# A minibinder for a MarR family regulator

The target is a MarR family transcriptional regulator from Paracoccaceae, and the sequence shown may be just one domain of it.

Target sequence: MPAAPRPSLLAQQGNLVSQPDESLTRLDTGHSHNSTFIRDGRVILDIGRYVPYFITVVHNKLARGSSAIYLERFGIGIVDWRVMASLVLEPGASASRICQLIELDKGAASRALTKLDELGYLEHEAAEHDTRRKTWTLNARGLALYDAVLDLALEREERLINGIDSEDLAVFIRVMKQMIGNLQDMG

Starting binder, 68 residues: MRETSELTPEEKEKVIFLLNLKGKIYNAIYSTLEEEGYSPEDIKKEGQRILKPIKDVFDRILDKDFFN

In silico complex, binder last:
């Protein structure tokens, strides 16, 4: 039973990502950004400079905290919330469109839609050009829940970005969008 | 049908209480079925069967008191 993942050594130590050891040598890789060092003749990944590490850690911490409070206060999970928000953004979306909008795998989207529908938050219709495909909207009860969860989500975002000035935040968002675009080209 | 923007703050609090309670019942039903070792197919079937009348009761209360 591997229930909860162990806290990573990197998250617990904190200082592994902040300062290189004086005994470490950096390779000149010819890249604009160097995420490695040499130790005993081996090229080693420096996770303190490895961009995907930071993305993973921020996501994991945010998802873990959000899942607990959404369940406690609203009886739904973070994926359920993301699906609800996508249906407010684009009412009448299909499951595949939801997956496209919020980069969610189809199994997760299907499970969330089933749960939200069983809870009585959704309505559905057959798609106009393919009656085998469902399109989804929130009903009045779903919208009531959405409004309440949105208040919490925005409060949590405010705390997440606390202490970050608006110019740095704007740069961060621009950089994240570019990385998302780069990933689409990699696939 | 009444919109959520027409509800007083007190009414919104009561609506959210009922929605939260319904969600917790949903979670309890499905987690109990999983703990008892039902197959994925049986979990879906039994969960839907048990939840349906519960959802209907909550929907009637919400519609009558707040949205109707």
């Amino acid at each position: 039973m591997p229930a909860a993942p162990r806290p990573s050594l990197l998250a617990q130590q904190g200082n592994l990502v902040s300062q290189p050891d004086e005994s470490l040598t950096r390779l000149d890789t010819g890249h604009s950004h160097n995420s490695t060092f040499i130790r005993d003749g081996r090229v080693i990944l420096d996770i303190g400079r490895y961009v995907p590490y930071f993305i993973t850690v921020v996501h994991n911490k945010l998802a873990r905290g959000s899942s607990a409070i959404y369940l406690e206060r609203f009886g739904i999970g973070i994926v359920d919330w993301r699906v609800m928000a996508s249906l407010v953004l684009e009412p009448g979306a299909s499951a595949s469109r939801i997956c496209q909008l919020i980069e969610l795998d189809k199994g997760a989207a299907s499970r969330a839609l089933t749960k939200l529908d069983e809870l009585g938050y959704l309505e559905h219709e057959a798609a106009e050009h393919d009656t085998r495909r469902k399109t989804w909207t929130l009903n009045a009860r779903g919208l009531a829940l959405y409004d309440a969860v949105l208040d919490l989500a925005l409060e949590r975002e405010e705390r997440l970005i606390n202490g970050i000035d608006s110019e740095d935040l704007a740069v961060f968002i621009r950089v994240m969008k570019q990385m998302i675009g780069n990933l689409q080209d990699m696939g | 049908m009444r919109e959520t923007s027409e509800l007083t703050p007190e009414e919104k609090e009561k609506v959210i209480f009922l929605l939260n309670l319904k969600g917790k019942i949903y979670n309890a039903i499905y987690s109990t079925l999983e703990e008892e070792g039902y197959s994925p197919e049986d979990i879906k079937k039994e969960g839907q069967r048990i939840l349906k009348p519960i959802k209907d009761v909550f929907d009637r209360i919400l519609d009558k008191d707040f949205f109707n």

The target's site is mostly helical and spans three stretches: Leu71 to Gly75, Lys115 to Tyr121, and Ala140 to Ala148. The binder meets it with two helices and an N-terminal loop. Below, residues numbered up to 68 are the binder's, and all higher numbers are the target's.

All structures and binding effects here come from modelling, and none has been tested by experiment. Each trial is compared with the reference, the best design up to that point, which at first is the starting binder.

## Helix 1 and the N-terminal loop

Trial 1 makes the change Tyr30Arg. If it goes ahead, the reference is predicted to be the better binder. Tyr30, on helix 1, hydrogen bonds to the target's Glu118. Arginine might seem a natural partner for that acid, but the variant cannot be placed reliably on the target, so opposite charge alone appears insufficient.

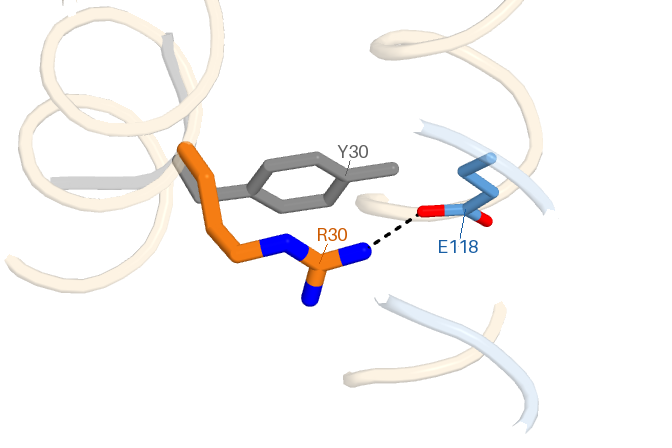
Tyr30Arg beside Glu118, with the old side chain in gray, the new one in orange and the target's residues in blue. The close-ups each come from a single predicted structure, whose polar contacts are dashed; the text goes by what most predictions agree on, which may be fewer bonds.

Trial 2 is Thr4Val. Put simply, the binder is expected to stick about as before. Loop residue Thr4 rests on the target's Ala144, and valine, similar in shape but nonpolar, also reaches Ala140 and Leu143. The wider contact brings no evident gain, so Thr4 stays.

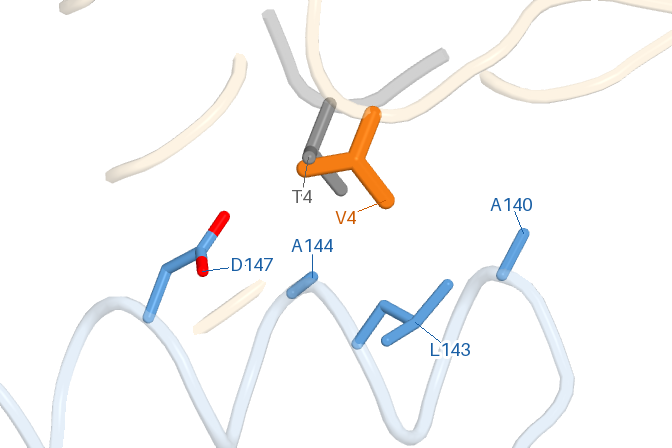
Thr4Val near the target's Ala140, Leu143, Ala144 and Asp147.

Trial 3 sets Ile16Phe + Asn27Pro against the reference, and the two are predicted to bind about equally. On helix 1, Ile16 lies against the target's Phe74, Leu145 and Ala148, whereas phenylalanine shifts to Asp147 and Ala148. Proline gives up Asn27's hydrogen bonds to Lys115 and the Gly75 backbone, leaning on Leu71 and Gly75 instead. Gains and losses may cancel, and neither change is kept.

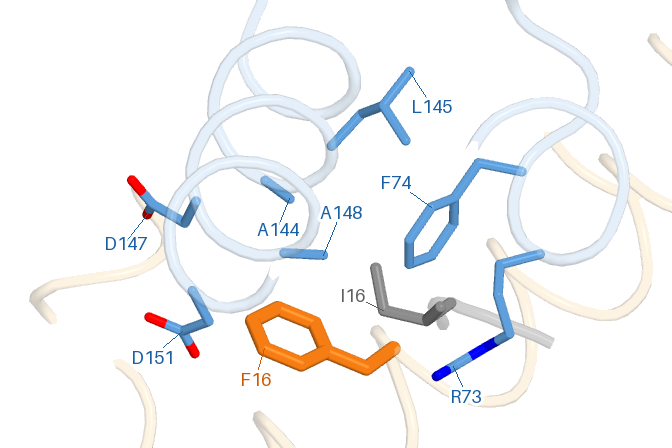
Ile16Phe among target residues including Phe74, Leu145, Asp147 and Ala148.

With Ile16Leu + Gly23Leu in trial 4, predicted affinity falls. The model finds no convincing bound arrangement. Gly23, on helix 1, only grazes the target's Gly75 and Leu119, and a leucine there may be too bulky. Reshaping the nonpolar contact at position 16 could also be responsible.

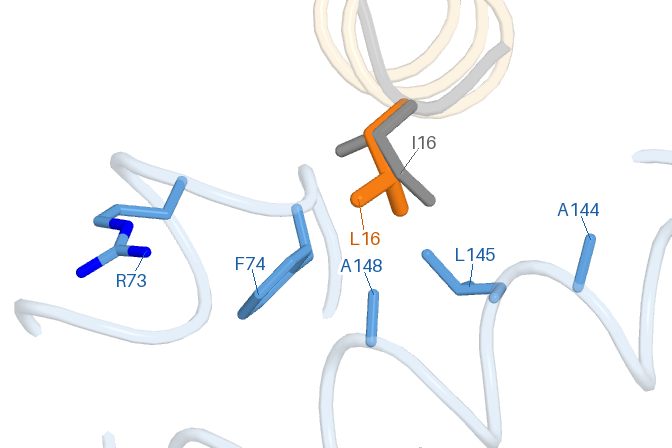
Ile16Leu, laid onto the earlier design's pose, near the target's Phe74, Leu145 and Ala148.

## Helix 1 and its neighbours on helix 2

If trial 5's Tyr26Gln + Phe67Arg goes ahead, the reference is expected to remain the stronger binder. Tyr26, on helix 1, covers the target's Lys115, Glu118 and Leu119, while Phe67, on helix 2, lies against Ala140 and Arg141. The variant has no dependable placement. It loses both rings and could bring a positive charge near Arg141, so either change may be at fault.

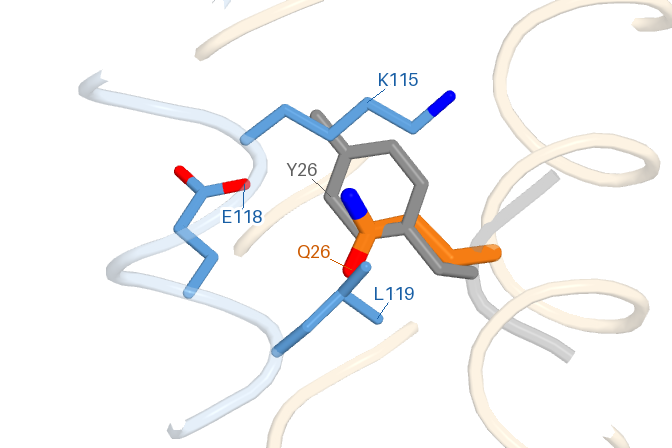
Tyr26Gln beside the target's Lys115, Glu118 and Leu119.

Trial 6 is Tyr26Glu + Lys55Tyr. Put simply, the modelled binder sticks less tightly. Its position on the target is uncertain. Glutamate would put an acid near the target's Glu118, and tyrosine would replace a flexible helix 2 lysine lying along Leu119 and Gly120. Repulsion and crowding are both plausible causes.

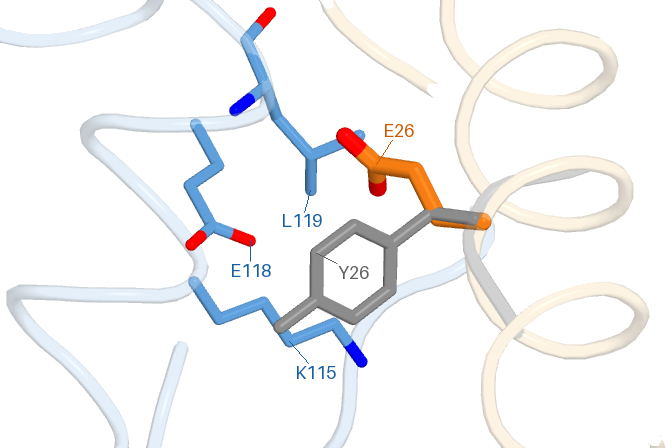
Tyr26Glu, laid onto the earlier design's pose, beside the target's Lys115, Glu118 and Leu119.

Trial 7 compares Leu19Phe with the reference, and the variant is predicted to bind far more tightly. Leu19, on helix 1, touches the target's Tyr121 and Leu145. Phenylalanine keeps both and extends to Arg141 and Ala144, suggesting that the ring fills a largely nonpolar hollow more completely. This apparently outweighs the loss of backbone hydrogen bonds between position 19 and Tyr121, and from the binder's Asn20 to Arg73 and Phe74. The variant becomes the reference.

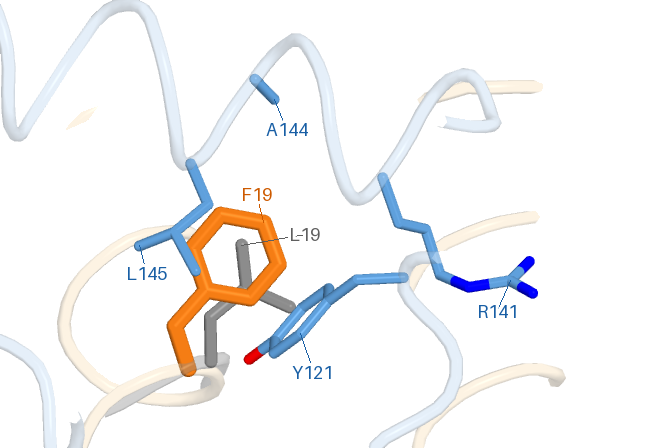
Leu19Phe among the target's Tyr121, Arg141, Ala144 and Leu145.

With Lys24Leu + Phe67Leu in trial 8, computed affinity falls sharply. Lys24, on helix 1, hydrogen bonds to the backbone of the target's Glu72, while leucine makes no lasting contact. Leu67 still meets Arg141 and Ala144, as the reference's Phe67 does, though the binder's Phe19 loses touch with Arg141. The missing hydrogen bond is a likely cause, but this pair cannot establish that.

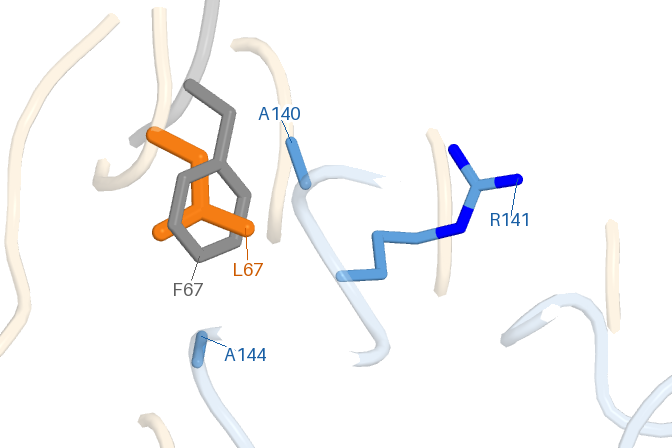
Phe67Leu beside the target's Ala140, Arg141 and Ala144.

If trial 9's Tyr30Phe + Lys55Leu goes ahead, the reference is predicted to be roughly matched. Without the hydroxyl, Phe30 only brushes the target's Glu118, but the binder's Tyr26 now hydrogen bonds to that acid, perhaps compensating. Leu55 retains lysine's contact with Leu119 and drops those with Glu118 and Gly120. The reference stands.

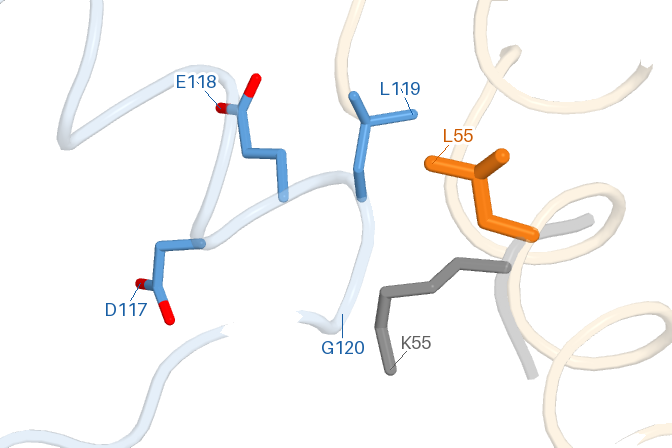
Lys55Leu near the target's Asp117, Glu118, Leu119 and Gly120.

## The loop and the surface around Glu118

Trial 10 is Thr4Ser + Leu7Phe, both in the loop. Put simply, the binder is expected to stick more tightly. In the current reference, Thr4 touches the target's Ala144 and hydrogen bonds to Asp147, and serine preserves both interactions. Neither residue at position 7 makes steady contact, while the binder's Phe67 picks up Ala140. These contacts do not clearly explain the gain, and the pair enters the reference together.

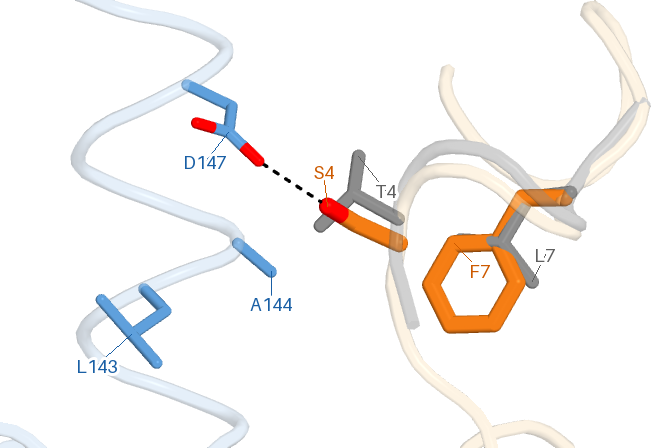
Thr4Ser + Leu7Phe, with the target's Leu143, Ala144 and Asp147.

Trial 11 tests Tyr26Gln alone against the reference, and the variant is predicted to bind far more weakly. Glutamine still touches the target's Lys115 and Leu119, and it adds hydrogen bonds to Glu118 and the Lys115 backbone. Those bonds apparently cannot replace the broad cover of the larger tyrosine.

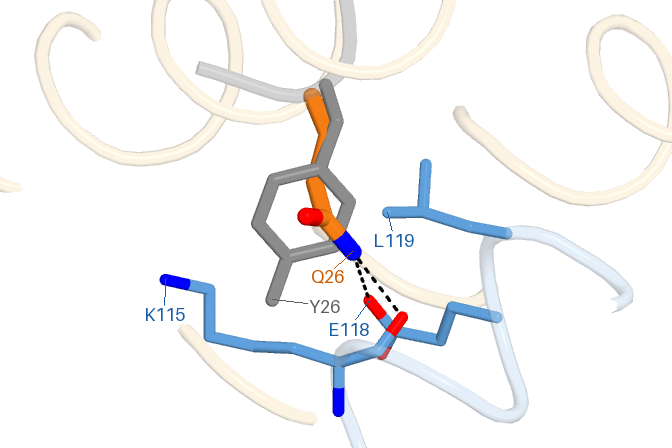
Tyr26Gln with the target's Lys115, Glu118 and Leu119.

With Arg60Lys in trial 12, predicted affinity stays about where it was. Neither side chain at this helix 2 position engages the target steadily, and the charge is conserved, so little effect is unsurprising. Arg60 remains.

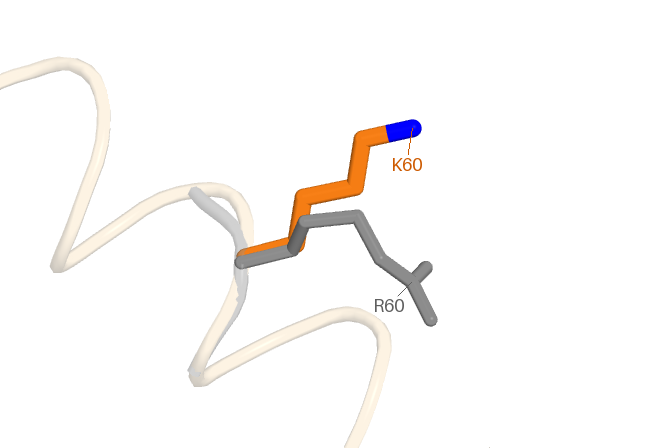
Arg60Lys, with no target residue close enough to be drawn.

If trial 13's Tyr26Arg goes ahead, the variant is expected to roughly equal the reference. Arginine lies along the target's Lys115 and Leu119 and forms a salt bridge with Glu118, although its charge sits near that of Lys115. Its length and flat tip may substitute for the ring in a way that the shorter glutamine and glutamate cannot. Tyr26 is retained.

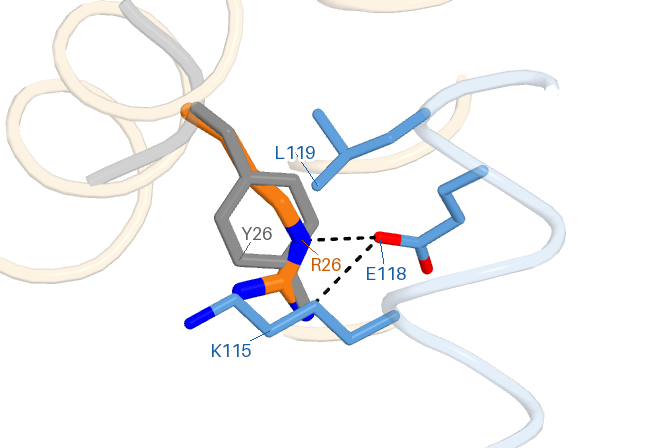
Tyr26Arg beside the target's Lys115, Glu118 and Leu119.

## The middle of helix 1 and the face of helix 2

Trial 14 is Asn27Leu + Asp63Val. Put simply, the modelled binder sticks far less tightly. No trustworthy complex emerges. In this reference, Asn27 only skims the target's Leu71, Gly75 and Lys115, whereas Asp63, on helix 2, forms a salt bridge with Arg141. Valine cannot supply that charge, a plausible cause, though leucine may contribute.

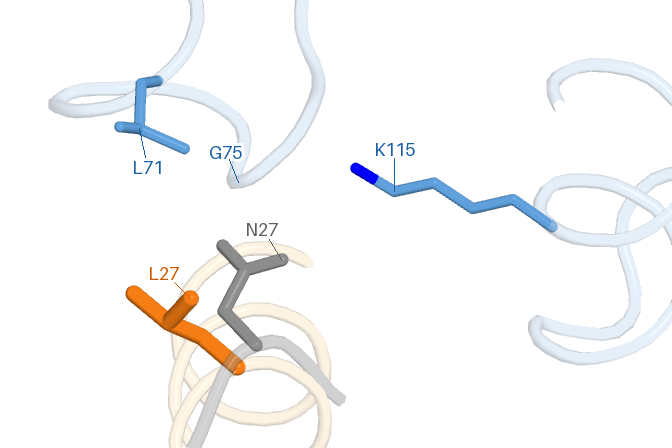
Asn27Leu, laid onto the earlier design's pose, near the target's Leu71, Gly75 and Lys115.

Trial 15 weighs Lys22Met + Asn27Ser against the reference, and the variant is predicted to bind much more weakly. Its placement is unresolved. Lys22, on helix 1, lies against the target's Leu119 and Tyr121 and hydrogen bonds to the Leu119 backbone. Methionine would remove a positive charge near Arg141, but also the amine available for that bond. The shorter serine's share is unknown.

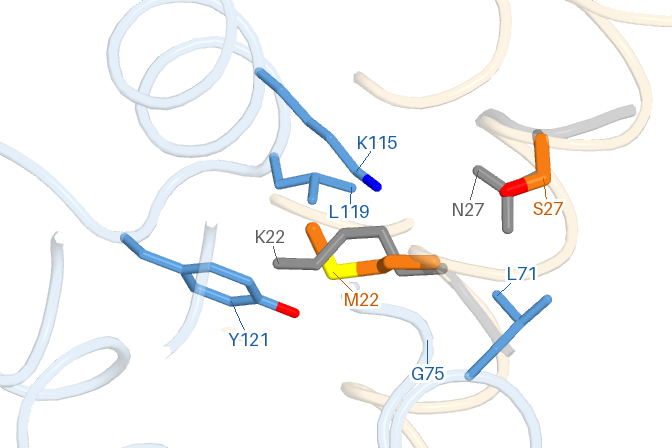
Lys22Met + Asn27Ser near the target's Leu71, Gly75, Lys115, Leu119 and Tyr121.

With Lys22Phe + Leu62Tyr in trial 16, expected affinity drops steeply. The model cannot settle on how the variant sits. Lys22's amine is again missing, and a bulky tyrosine replaces the helix 2 leucine resting on the target's Arg141. Lost hydrogen bonding, crowding or both could account for it.

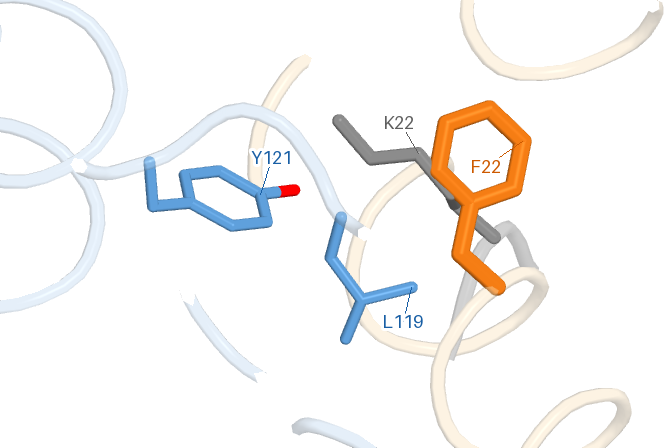
Lys22Phe beside the target's Leu119 and Tyr121.

If trial 17's Lys24Leu goes ahead alone, the reference is predicted to be by far the better binder. The hydrogen bond to the target's Glu72 backbone disappears, and leucine finds no steady partner. A bond gained between the binder's Asn27 and Lys115 does not make up for it. This change by itself could therefore explain trial 8, and it suggests that the spot needs a long, polar side chain.

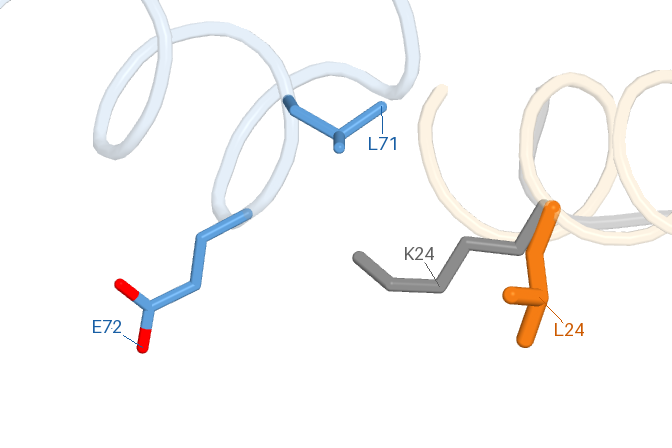
Lys24Leu near the target's Leu71 and Glu72.

Trial 18 is Leu51Phe + Leu62Ile, both on helix 2. Put simply, the binder is predicted to stick more tightly. Leu51 touches the target's Glu118, while phenylalanine settles against Leu119, a more natural partner for a nonpolar ring. Ile62 keeps leucine's contact with Arg141. On helix 1, Tyr26 gains a hydrogen bond to Glu118 and Asn27 one to the Gly75 backbone. Neither change is tested alone, and both are carried forward.

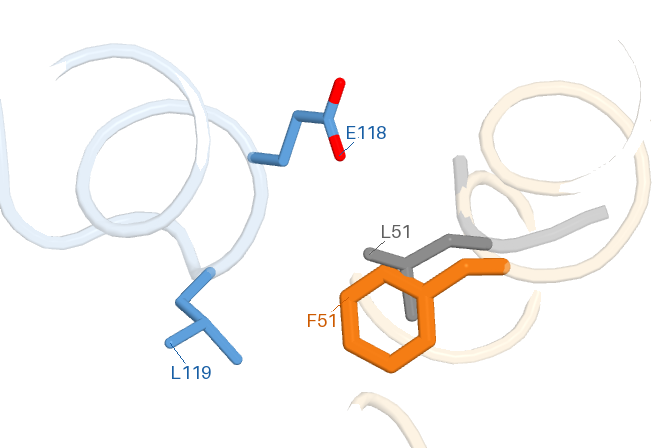
Leu51Phe beside the target's Glu118 and Leu119.

## The whole interface

The best design carries Thr4Ser + Leu7Phe + Leu19Phe + Leu51Phe + Leu62Ile. It is predicted to bind far better than the starting binder, and its interface is modelled with confidence.

Final binder: MRESSEFTPEEKEKVIFLFNLKGKIYNAIYSTLEEEGYSPEDIKKEGQRIFKPIKDVFDRIIDKDFFN

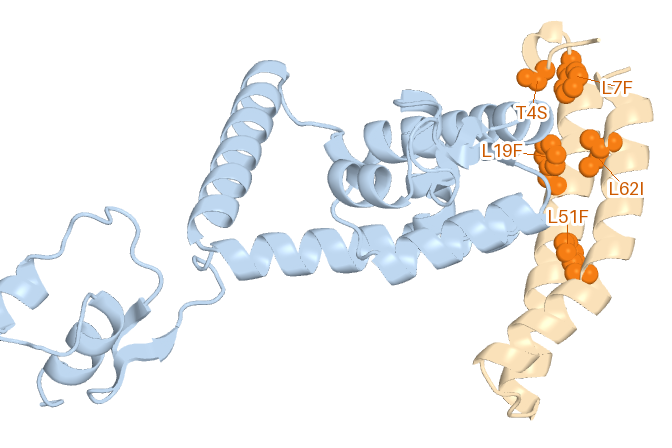
The final complex, with the target in pale blue, the binder in pale orange and the side chains that differ from the start as orange spheres.

The predictions most clearly favor an aromatic ring at binder position 19, between the target's Tyr121, Arg141, Ala144 and Leu145. They also favor a large side chain at 26, tyrosine or arginine, across Lys115, Glu118 and Leu119, and lysine at 24, reaching the Glu72 backbone.

Evidence from paired changes is less certain. It supports keeping Lys22 against the target's Leu119 backbone and Asp63 opposite Arg141, and adopting Phe51 with Ile62 and Ser4 with Phe7. The binder's Asn20 and Asp59 also supply polar contacts, to the backbone around Arg73 and to Arg141 respectively, but are never varied.

The predictions argue against glutamine at binder position 26, leucine at 24 and arginine at 30, and more tentatively against an acid at 26, bulk at 23 and nonpolar residues at 22 or 63. Overall, they favor well-fitted rings on the target's nonpolar patches, with long lysines and acids kept where its backbone and Arg141 offer polar partners.